# An antibody against a Roseburia DUF4854 protein

The surface this antibody Fv covers combines helices, strands and loops, with greasy and aromatic side chains among polar ones. It belongs to a DUF4854 domain-containing protein from unclassified Roseburia, possibly just one domain of it.

Target: MEILSEKDTLIYKYTFDEQVITDDVDGDKVKASLEKSLAQQDATMQNVANSLTSYIDQDPIKVRVEYVDADGTTLCKKEYTSGN

Starting antibody: VH: QVQLVQSGAEVKKPGSSVKVSCKASGGTFSNLVISWVRQAPGQGLEWMGWIAPRKGYPNYAQKFQGRVIITADESSNTAYMELNSLKSEDTAVYYCAKLQLEYVSYNGIPVTDVLDIWGQGTMVTVSS VL: DIVLTQTPLSLPVSLGDQASISCRSSQSNLLLQLIFPKHWYLQKPGQSPKLLIYKASNRASGVPDRFSGSGSGTDFTLKISRVEAEDLGVYFCSQTLQLLYVTFGAGTKLELK

A model of the two together, with the target as the first chain:
Amino acid sequence: MEILSEKDTLIYKYTFDEQVITDDVDGDKVKASLEKSLAQQDATMQNVANSLTSYIDQDPIKVRVEYVDADGTTLCKKEYTSGN
Amino acid sequence: QVQLVQSGAEVKKPGSSVKVSCKASGGTFSNLVISWVRQAPGQGLEWMGWIAPRKGYPNYAQKFQGRVIITADESSNTAYMELNSLKSEDTAVYYCAKLQLEYVSYNGIPVTDVLDIWGQGTMVTVSS
Amino acid sequence: DIVLTQTPLSLPVSLGDQASISCRSSQSNLLLQLIFPKHWYLQKPGQSPKLLIYKASNRASGVPDRFSGSGSGTDFTLKISRVEAEDLGVYFCSQTLQLLYVTFGAGTKLELK
């Protein structure tokens, strides 16, 4: 897990150690599965974004979760903006 | 380098309130995030809430919502925790502690991580 | 809410022993465990708690290398390779849910047999 920070965005980037999408695997199904798994945590990640404004001057603040395959390919991502 | 010095011990009656102070020195007070943690005799640590003095609005643990008031006064570099409607089970040592902010990049969004600097504690005894 | 379960609650030792203290988080979601860091504090008798280990495995400034932390998923562990007298006290595991709260385990009292 890498944590990256841009001007208005905090990024949690998880890179898999081994390729999840291979020649024998339907990449669209893998991406859809990761998107569903990520969506299960929407409320928690939204709360993370909202509470950052309680001690940082930046407003709005964004939080992004990225899943990345071993070769650097983005598998899915989701962004949460404070105030929602 | 940051130091937190708390007000002295207090003895209170049930139904009253207590206000504990936490004076910060070293560093820039407006950039701190001050957390409050209590410890009943022989018990563990219980987080109560925190405040960023610059923003002025606290965040409270759900257990203490409605009973605790956390404030900060930038002019005196002091944070306060007030606990209302005291009961004997509120007898505890009350600590203030600084949340460490970690910046991954310059001008980036920080992460909060640990309580790295603690005050000496304030014993509050609630007895009838 | 996240509950941290420490085991054991009391750990009697002789000086020079190895000691191991475990902490388990009630939050089983892997993403949340990866983004919410885990810490250890030591409270020596009559003192305030002090940071010992942060982000599962990093020693705070001035902490001897006989202390080591490790953890994966919901479980994290503190080890002391050789217990010394100054190591006695209560060890608390902690997890910081950024923005919302800090939670603590119940504590493990490291004490002489």

All structures here are computed models, and all binding outcomes are predictions, not measurements. H: and L: mark the antibody's heavy and light chains, each numbered sequentially; unprefixed residues are the target's. Each mutant is built on, and compared with, the best design so far.

## H:p.Ser105Gly/L:p.Leu34Gly

Problem: What do these two glycines do to binding?

Solution: They severely impair predicted binding, leaving no reliable pose. Previously, H:Ser105 in CDR-H3 hydrogen-bonds to the Ser5 backbone, and L:Leu34 in CDR-L1 rests against Met1 and Tyr14. Glycine removes both side chains and may loosen both loops. The starting design stays.

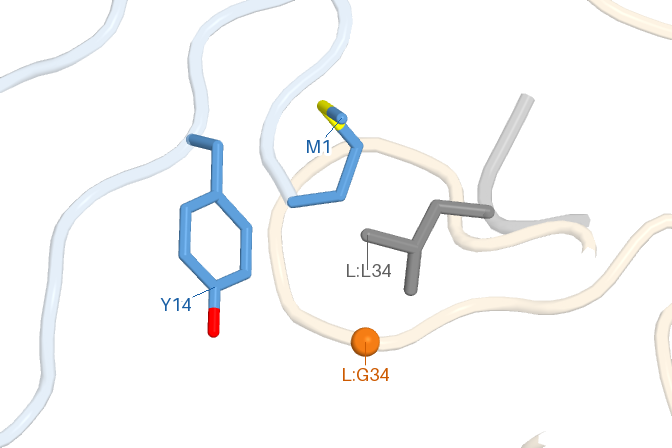
L:p.Leu34Gly overlaid on the earlier pose near Met1 and Tyr14, with the old side chain gray, the new residue orange and the target blue. Here and below, any dashes link polar atoms that lie close in one sampled model; the text goes by what most predictions agree on, which may be fewer bonds.

## H:p.Ser105Gly/H:p.Val114Ala/L:p.Ile35Met/L:p.Gln98Asp

Problem: Would this mutant lose its grip?

Solution: No, its predicted grip tightens, and all four changes carry forward. L:Met35 retains isoleucine's contacts with Tyr12 and Met45, while position H:114 stays off the target. In CDR-L3, L:Asp98 turns a glancing contact into a hydrogen bond from its backbone to Ser51. H:Gly105 loses its bond, but the H:Val104 backbone now bonds to Ser5. This glycine is tolerated here, making L:p.Leu34Gly the likelier cause of the earlier loss.

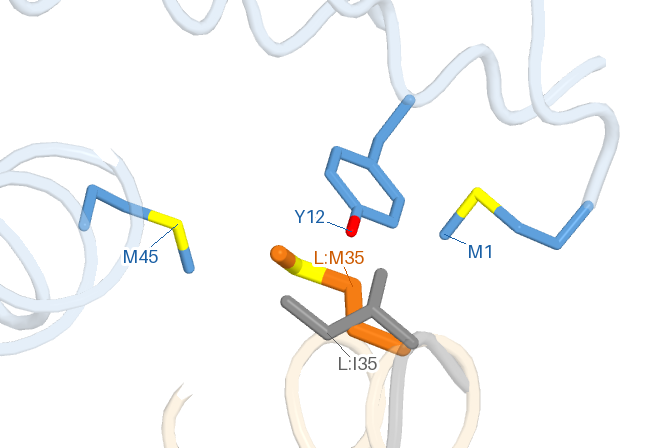
L:p.Ile35Met beside Met1, Tyr12 and Met45.

## H:p.Tyr57Leu/L:p.Leu32Phe/L:p.Leu99Ile

Problem: How does binding shift, if at all?

Solution: It hardly shifts in the prediction, so nothing is kept. H:Leu57 in CDR-H2 gives up a faint touch on Ser54, and L:Phe32 keeps Gln41 but loses Thr44. L:Ile99 holds Leu52 and trades Val48 for Ser51 and Tyr55. Gains and losses plausibly cancel.

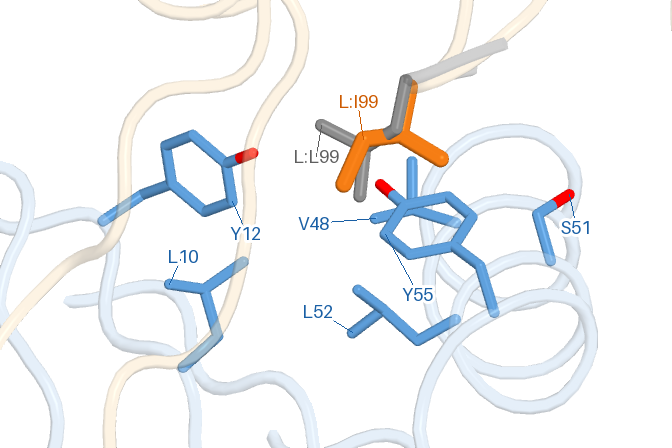
L:p.Leu99Ile among Leu10, Tyr12, Val48, Ser51, Leu52 and Tyr55.

## H:p.Val104Ile/H:p.Pro110Ser

Problem: What effect does this CDR-H3 pair have?

Solution: It greatly weakens predicted binding and is dropped. H:Val104 lies against Ile3, Leu4 and Leu10 and bonds to Ser5; isoleucine only grazes the target. H:Ser110 loses proline's hold on Tyr55 and Ile56. Extra bulk or lost rigidity may unseat the loop.

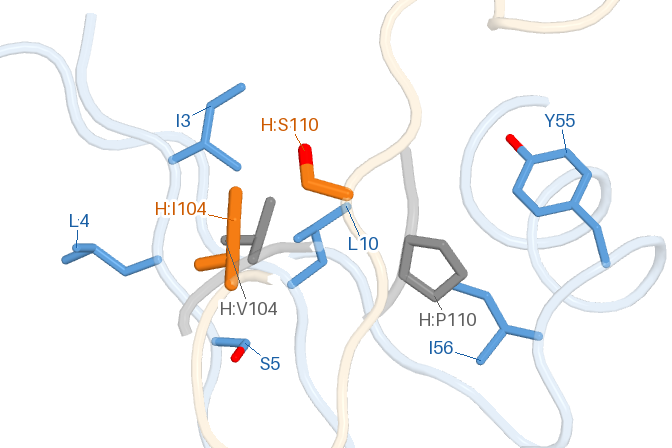
H:p.Val104Ile/H:p.Pro110Ser with Ile3, Leu4, Ser5, Leu10, Tyr55 and Ile56.

## H:p.Asn107Arg/H:p.Ile109Leu/L:p.Leu30Phe

Problem: Would these changes loosen the antibody's hold?

Solution: No, the modelled hold strengthens, and all three are kept. H:Leu109 adds Thr9 and Ile61 to isoleucine's contacts with Ser5 and Leu10. L:Phe30 reaches Tyr14, where leucine had no steady partner. H:Arg107 loses asparagine's bond to the Lys7 backbone without replacing it, so added nonpolar packing is the more plausible benefit.

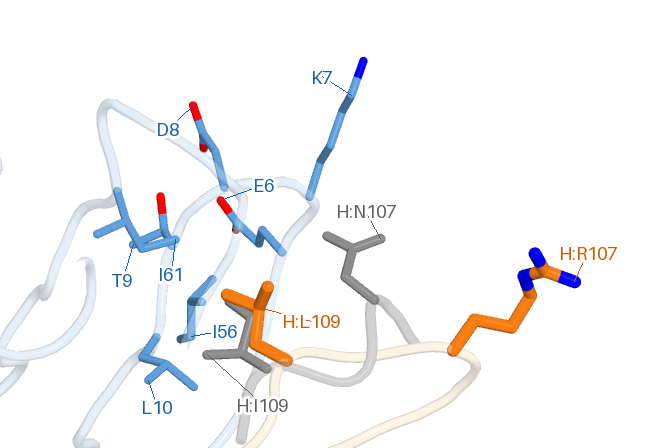
H:p.Asn107Arg/H:p.Ile109Leu near Lys7, Thr9, Leu10 and Ile61.

## H:p.Tyr57Pro/L:p.Leu32Asp

Problem: Which way does binding move with this mutant?

Solution: Predicted binding falls steeply, with no dependable pose, and the pair is discarded. H:Tyr57 had been contacting Thr53 and Ser54, and L:Leu32 lay against Gln41 and Thr44. Proline may distort CDR-H2, while aspartate may bring a costly charge into a packed spot.

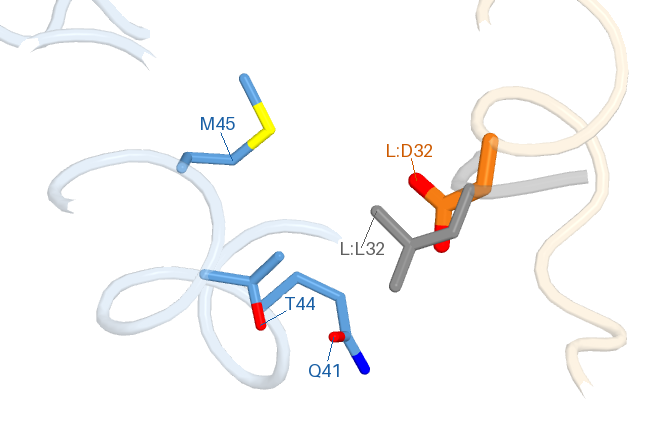
L:p.Leu32Asp overlaid on the earlier pose beside Gln41, Thr44 and Met45.

## H:p.Leu101Gln/L:p.Leu31Phe/L:p.Leu99Ile

Problem: What does replacing these three leucines do?

Solution: It badly impairs predicted binding; no convincing pose emerges, and the leucines stay. H:Leu101 contacts Tyr55, L:Leu31 contacts Val65, and L:Leu99 contacts Tyr12 and Val48. Since L:Ile99 appeared in a neutral mutant, the polar glutamine and bulky phenylalanine are stronger suspects.

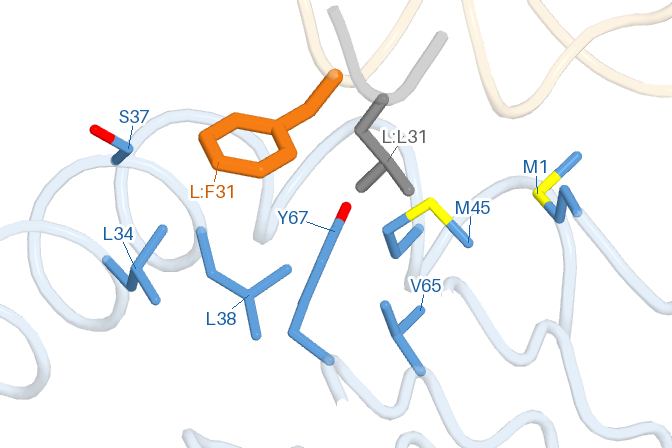
L:p.Leu31Phe near the target's Leu34, Leu38, Val65 and Tyr67.

## H:p.Val33Gly/H:p.Asn59Pro/H:p.Leu109Pro/L:p.Leu34Met

Problem: Would this mutant's grip slacken?

Solution: Yes, drastically in the model, which finds no trustworthy pose. Beforehand, H:Val33 in CDR-H1 brushes Tyr55, H:Asn59 bonds to Ser54, H:Leu109 nestles against Leu10 and Ile61, and L:Leu34 meets Met1 and Tyr14. Two prolines and a glycine could reshape the heavy-chain loops. None of the four is kept.

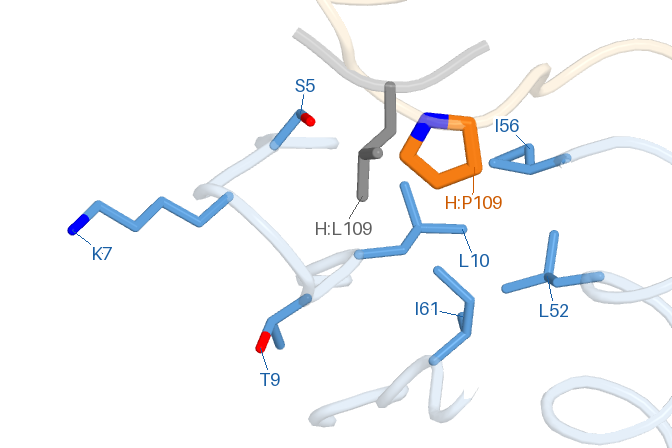
H:p.Leu109Pro near Ser5, Thr9, Leu10 and Ile61.

## H:p.Leu101Met/H:p.Leu109Ala/L:p.Asn29Lys/L:p.Phe36Ile

Problem: Does binding shift with these four changes?

Solution: It is predicted to drop sharply, without a credible pose, so all are rejected. Alanine is probably too short to fill the H:Leu109 site by Leu10 and Ile61. However, H:Leu101 on Tyr55, L:Asn29 on Gln41 and L:Phe36 on Val48 are also replaced, so the cause remains uncertain.

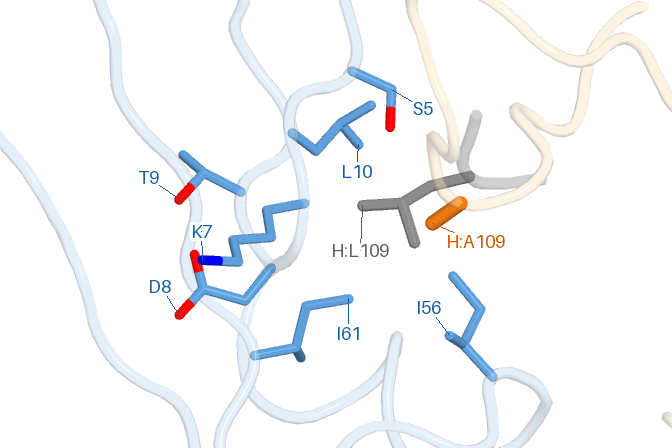
H:p.Leu109Ala near Ser5, Thr9, Leu10 and Ile61.

## L:p.Leu32Phe/L:p.Leu34Ile

Problem: How does this CDR-L1 pair affect binding?

Solution: It impairs predicted binding and is set aside. L:Phe32 still meets Gln41 and Thr44, and L:Ile34 still meets Met1 and Tyr14, so local contacts do not explain it. Elsewhere, L:Asn29 gains hydrogen bonds, but H:Trp50 and H:Thr112 leave Tyr55 and H:Asn59 releases Ser54, suggesting a cost across the interface.

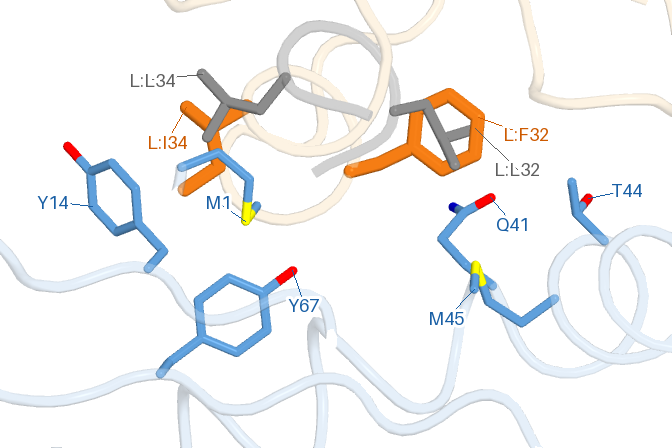
L:p.Leu32Phe/L:p.Leu34Ile with Met1, Tyr14, Gln41 and Thr44.

## H:p.Val33Ile/H:p.Arg54His/L:p.Leu34Tyr/L:p.Asp98Gly

Problem: Would the antibody lose grip with these changes?

Solution: Yes, its computed grip loosens, and none carries forward. H:Ile33 and H:His54 gain contact with Tyr55, but histidine reduces arginine's salt bridge with Asp57 to a hydrogen bond. L:Tyr34 keeps Met1 while losing Tyr14, and L:Gly98 loses aspartate's light helix contacts. These losses apparently outweigh the gains.

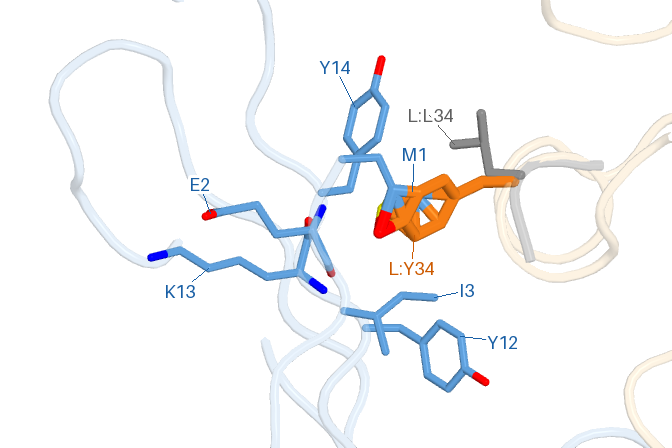
L:p.Leu34Tyr near Met1, Tyr12 and Tyr14.

## H:p.Tyr57Lys/L:p.Pro37Gln

Problem: Can you tell how binding shifts here?

Solution: It shifts upward in the prediction, and both changes are kept. H:Lys57 merely skims Ser54, surrendering tyrosine's bond to the Thr53 backbone. L:Gln37 reaches Met1, where proline had no steady contact, and H:Lys55 gains a salt bridge with Asp57. Extra positive charge may suit this acidic neighborhood, though neither change is tested alone.

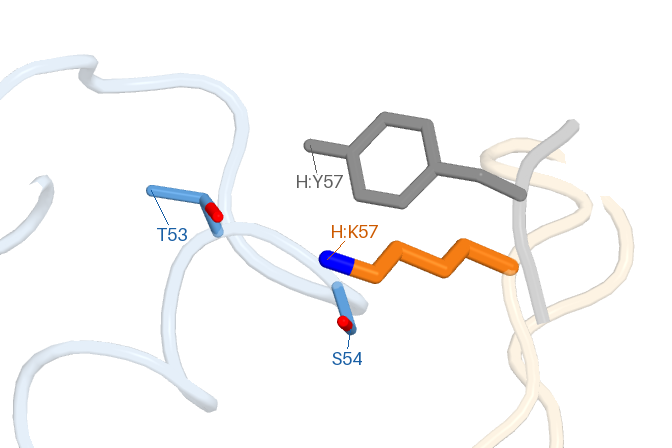
H:p.Tyr57Lys beside Thr53 and Ser54.

## L:p.Asn29Tyr/L:p.Leu99Val

Problem: What does this light-chain pair do to binding?

Solution: It leaves predicted binding about the same and is not adopted. L:Tyr29 settles against Gln40, which asparagine only brushed, and L:Val99 retains leucine's contact with Tyr55. Position L:99 seems to accept several branched nonpolar side chains.

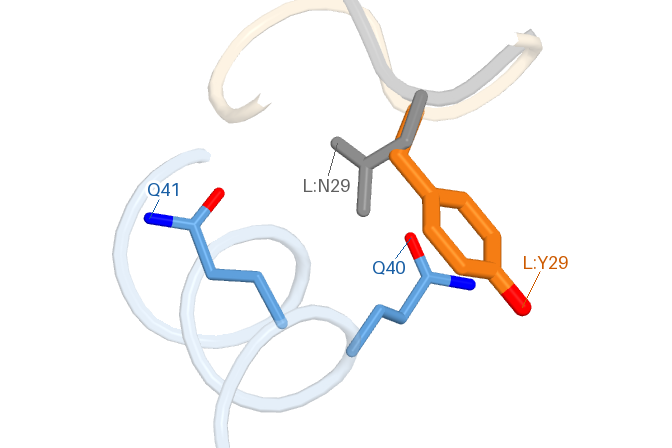
L:p.Asn29Tyr beside Gln40 and Gln41.

## H:p.Pro58Thr/H:p.Gly108Pro

Problem: Would this mutant hold the target less firmly?

Solution: No, it is expected to hold more firmly, and both changes carry forward. H:Pro108 rests on Ile56, whereas glycine only grazed Ser5; its ring may also stiffen CDR-H3. Position H:58 makes no steady contact either way, but nearby H:Lys55 exchanges its salt bridge for bonds to the Thr53 and Ile56 backbones. Either change could be responsible.

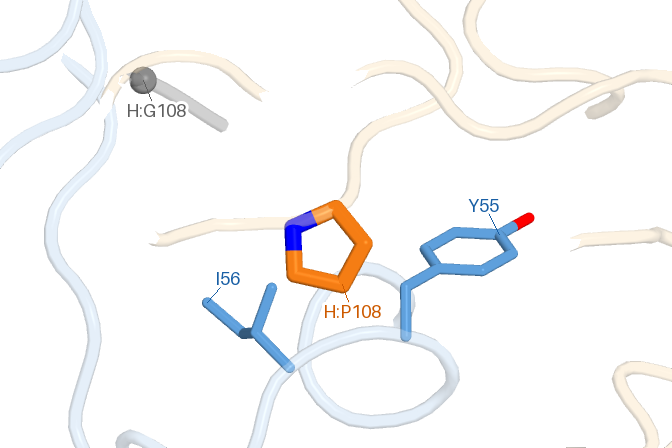
H:p.Gly108Pro near Tyr55 and Ile56, with the old binder overlaid on the new pose.

## L:p.Phe30Leu/L:p.Leu97Gln

Problem: How, if at all, does binding respond?

Solution: Predicted binding plunges, and the pair is dropped. L:Leu30 loses phenylalanine's slight touch on Phe16, and polar L:Gln97 in CDR-L3 abandons leucine's packing against Tyr12 and Val48, probably the larger loss. The pose moves, and H:Arg107 loses bonds it had by now formed with Ser5 and Glu6.

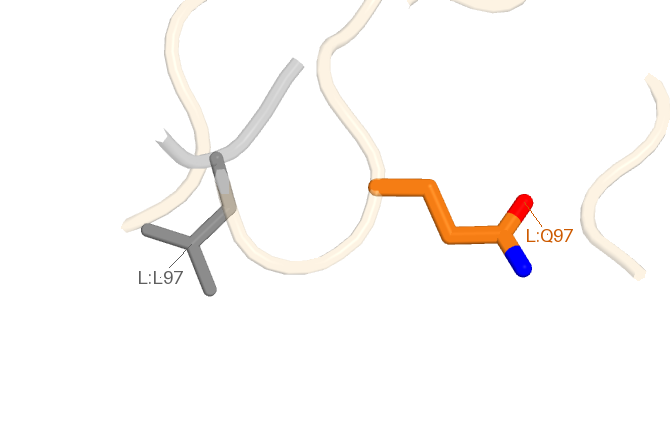
L:p.Leu97Gln, with the old binder overlaid on the new pose and no target residue close enough to draw.

## H:p.Tyr106Asp/L:p.Leu31Arg/L:p.Asp98Asn/L:p.Leu100Ala

Problem: What do these changes do to the antibody's binding?

Solution: They greatly impair it in the model and are discarded. L:Leu31 fits against the target's Leu34, Ser37, Leu38 and Tyr67; charged arginine only skims this largely greasy patch. L:Ala100 loses leucine's packing on Val48 and Ser51, and H:Asp106 loses faint contacts with Lys7 and Gln58. L:Asn98 preserves the bond to Tyr12, so lost packing is the likelier explanation.

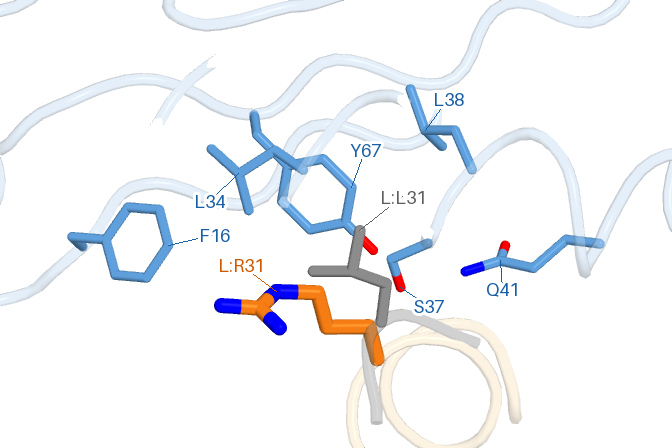
L:p.Leu31Arg among the target's Phe16, Leu34, Ser37, Leu38, Gln41 and Tyr67.

## The resulting design

The best overall is the H:p.Pro58Thr/H:p.Gly108Pro mutant with its inherited changes. It is predicted to bind far better than the start, with a confidently modelled interface.

Final sequence: VH: QVQLVQSGAEVKKPGSSVKVSCKASGGTFSNLVISWVRQAPGQGLEWMGWIAPRKGKTNYAQKFQGRVIITADESSNTAYMELNSLKSEDTAVYYCAKLQLEYVGYRPLPVTDALDIWGQGTMVTVSS VL: DIVLTQTPLSLPVSLGDQASISCRSSQSNFLLQLMFQKHWYLQKPGQSPKLLIYKASNRASGVPDRFSGSGSGTDFTLKISRVEAEDLGVYFCSQTLDLLYVTFGAGTKLELK

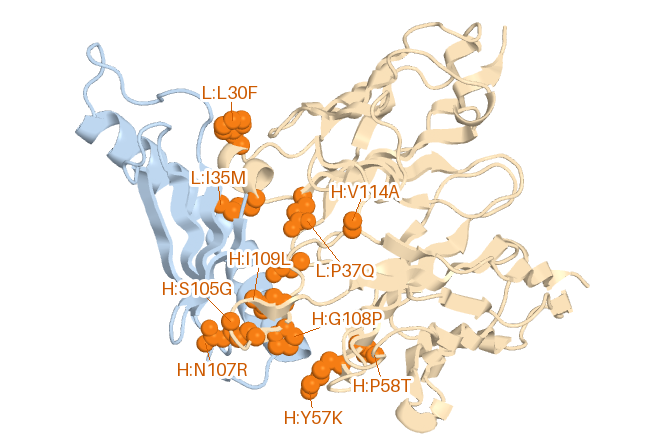
The final complex, with the target pale blue, the binder pale orange and side chains differing from the start as orange spheres.

## What this target wants

On the heavy chain, the predictions favor surrounding Tyr55 with nonpolar groups: H:Val33, H:Trp50, H:Ala52, H:Leu101 and H:Pro110. They also favor leucine at H:109 against Leu10, valine at H:104 by Ser5, and proline at H:108 on Ile56. Basic side chains supply polar links: H:Arg54 to Asp57, H:Lys55 to the neighboring backbone, and H:Arg107 to Ser5, Glu6, Lys7 and Gln58.

On the light chain, they favor leucines at L:31, L:32, L:34, L:97 and L:100, covering the helix face and the aromatic Tyr12, Tyr14 and Tyr67. L:Met35 adds packing, and L:Asp98 hydrogen-bonds to Tyr12.

The predictions argue against charged or polar replacements for the packing leucines, and against shrinking them to glycine or alanine. Proline's fit appears to depend on position. Because every mutant combines changes, these single-position preferences remain inferences.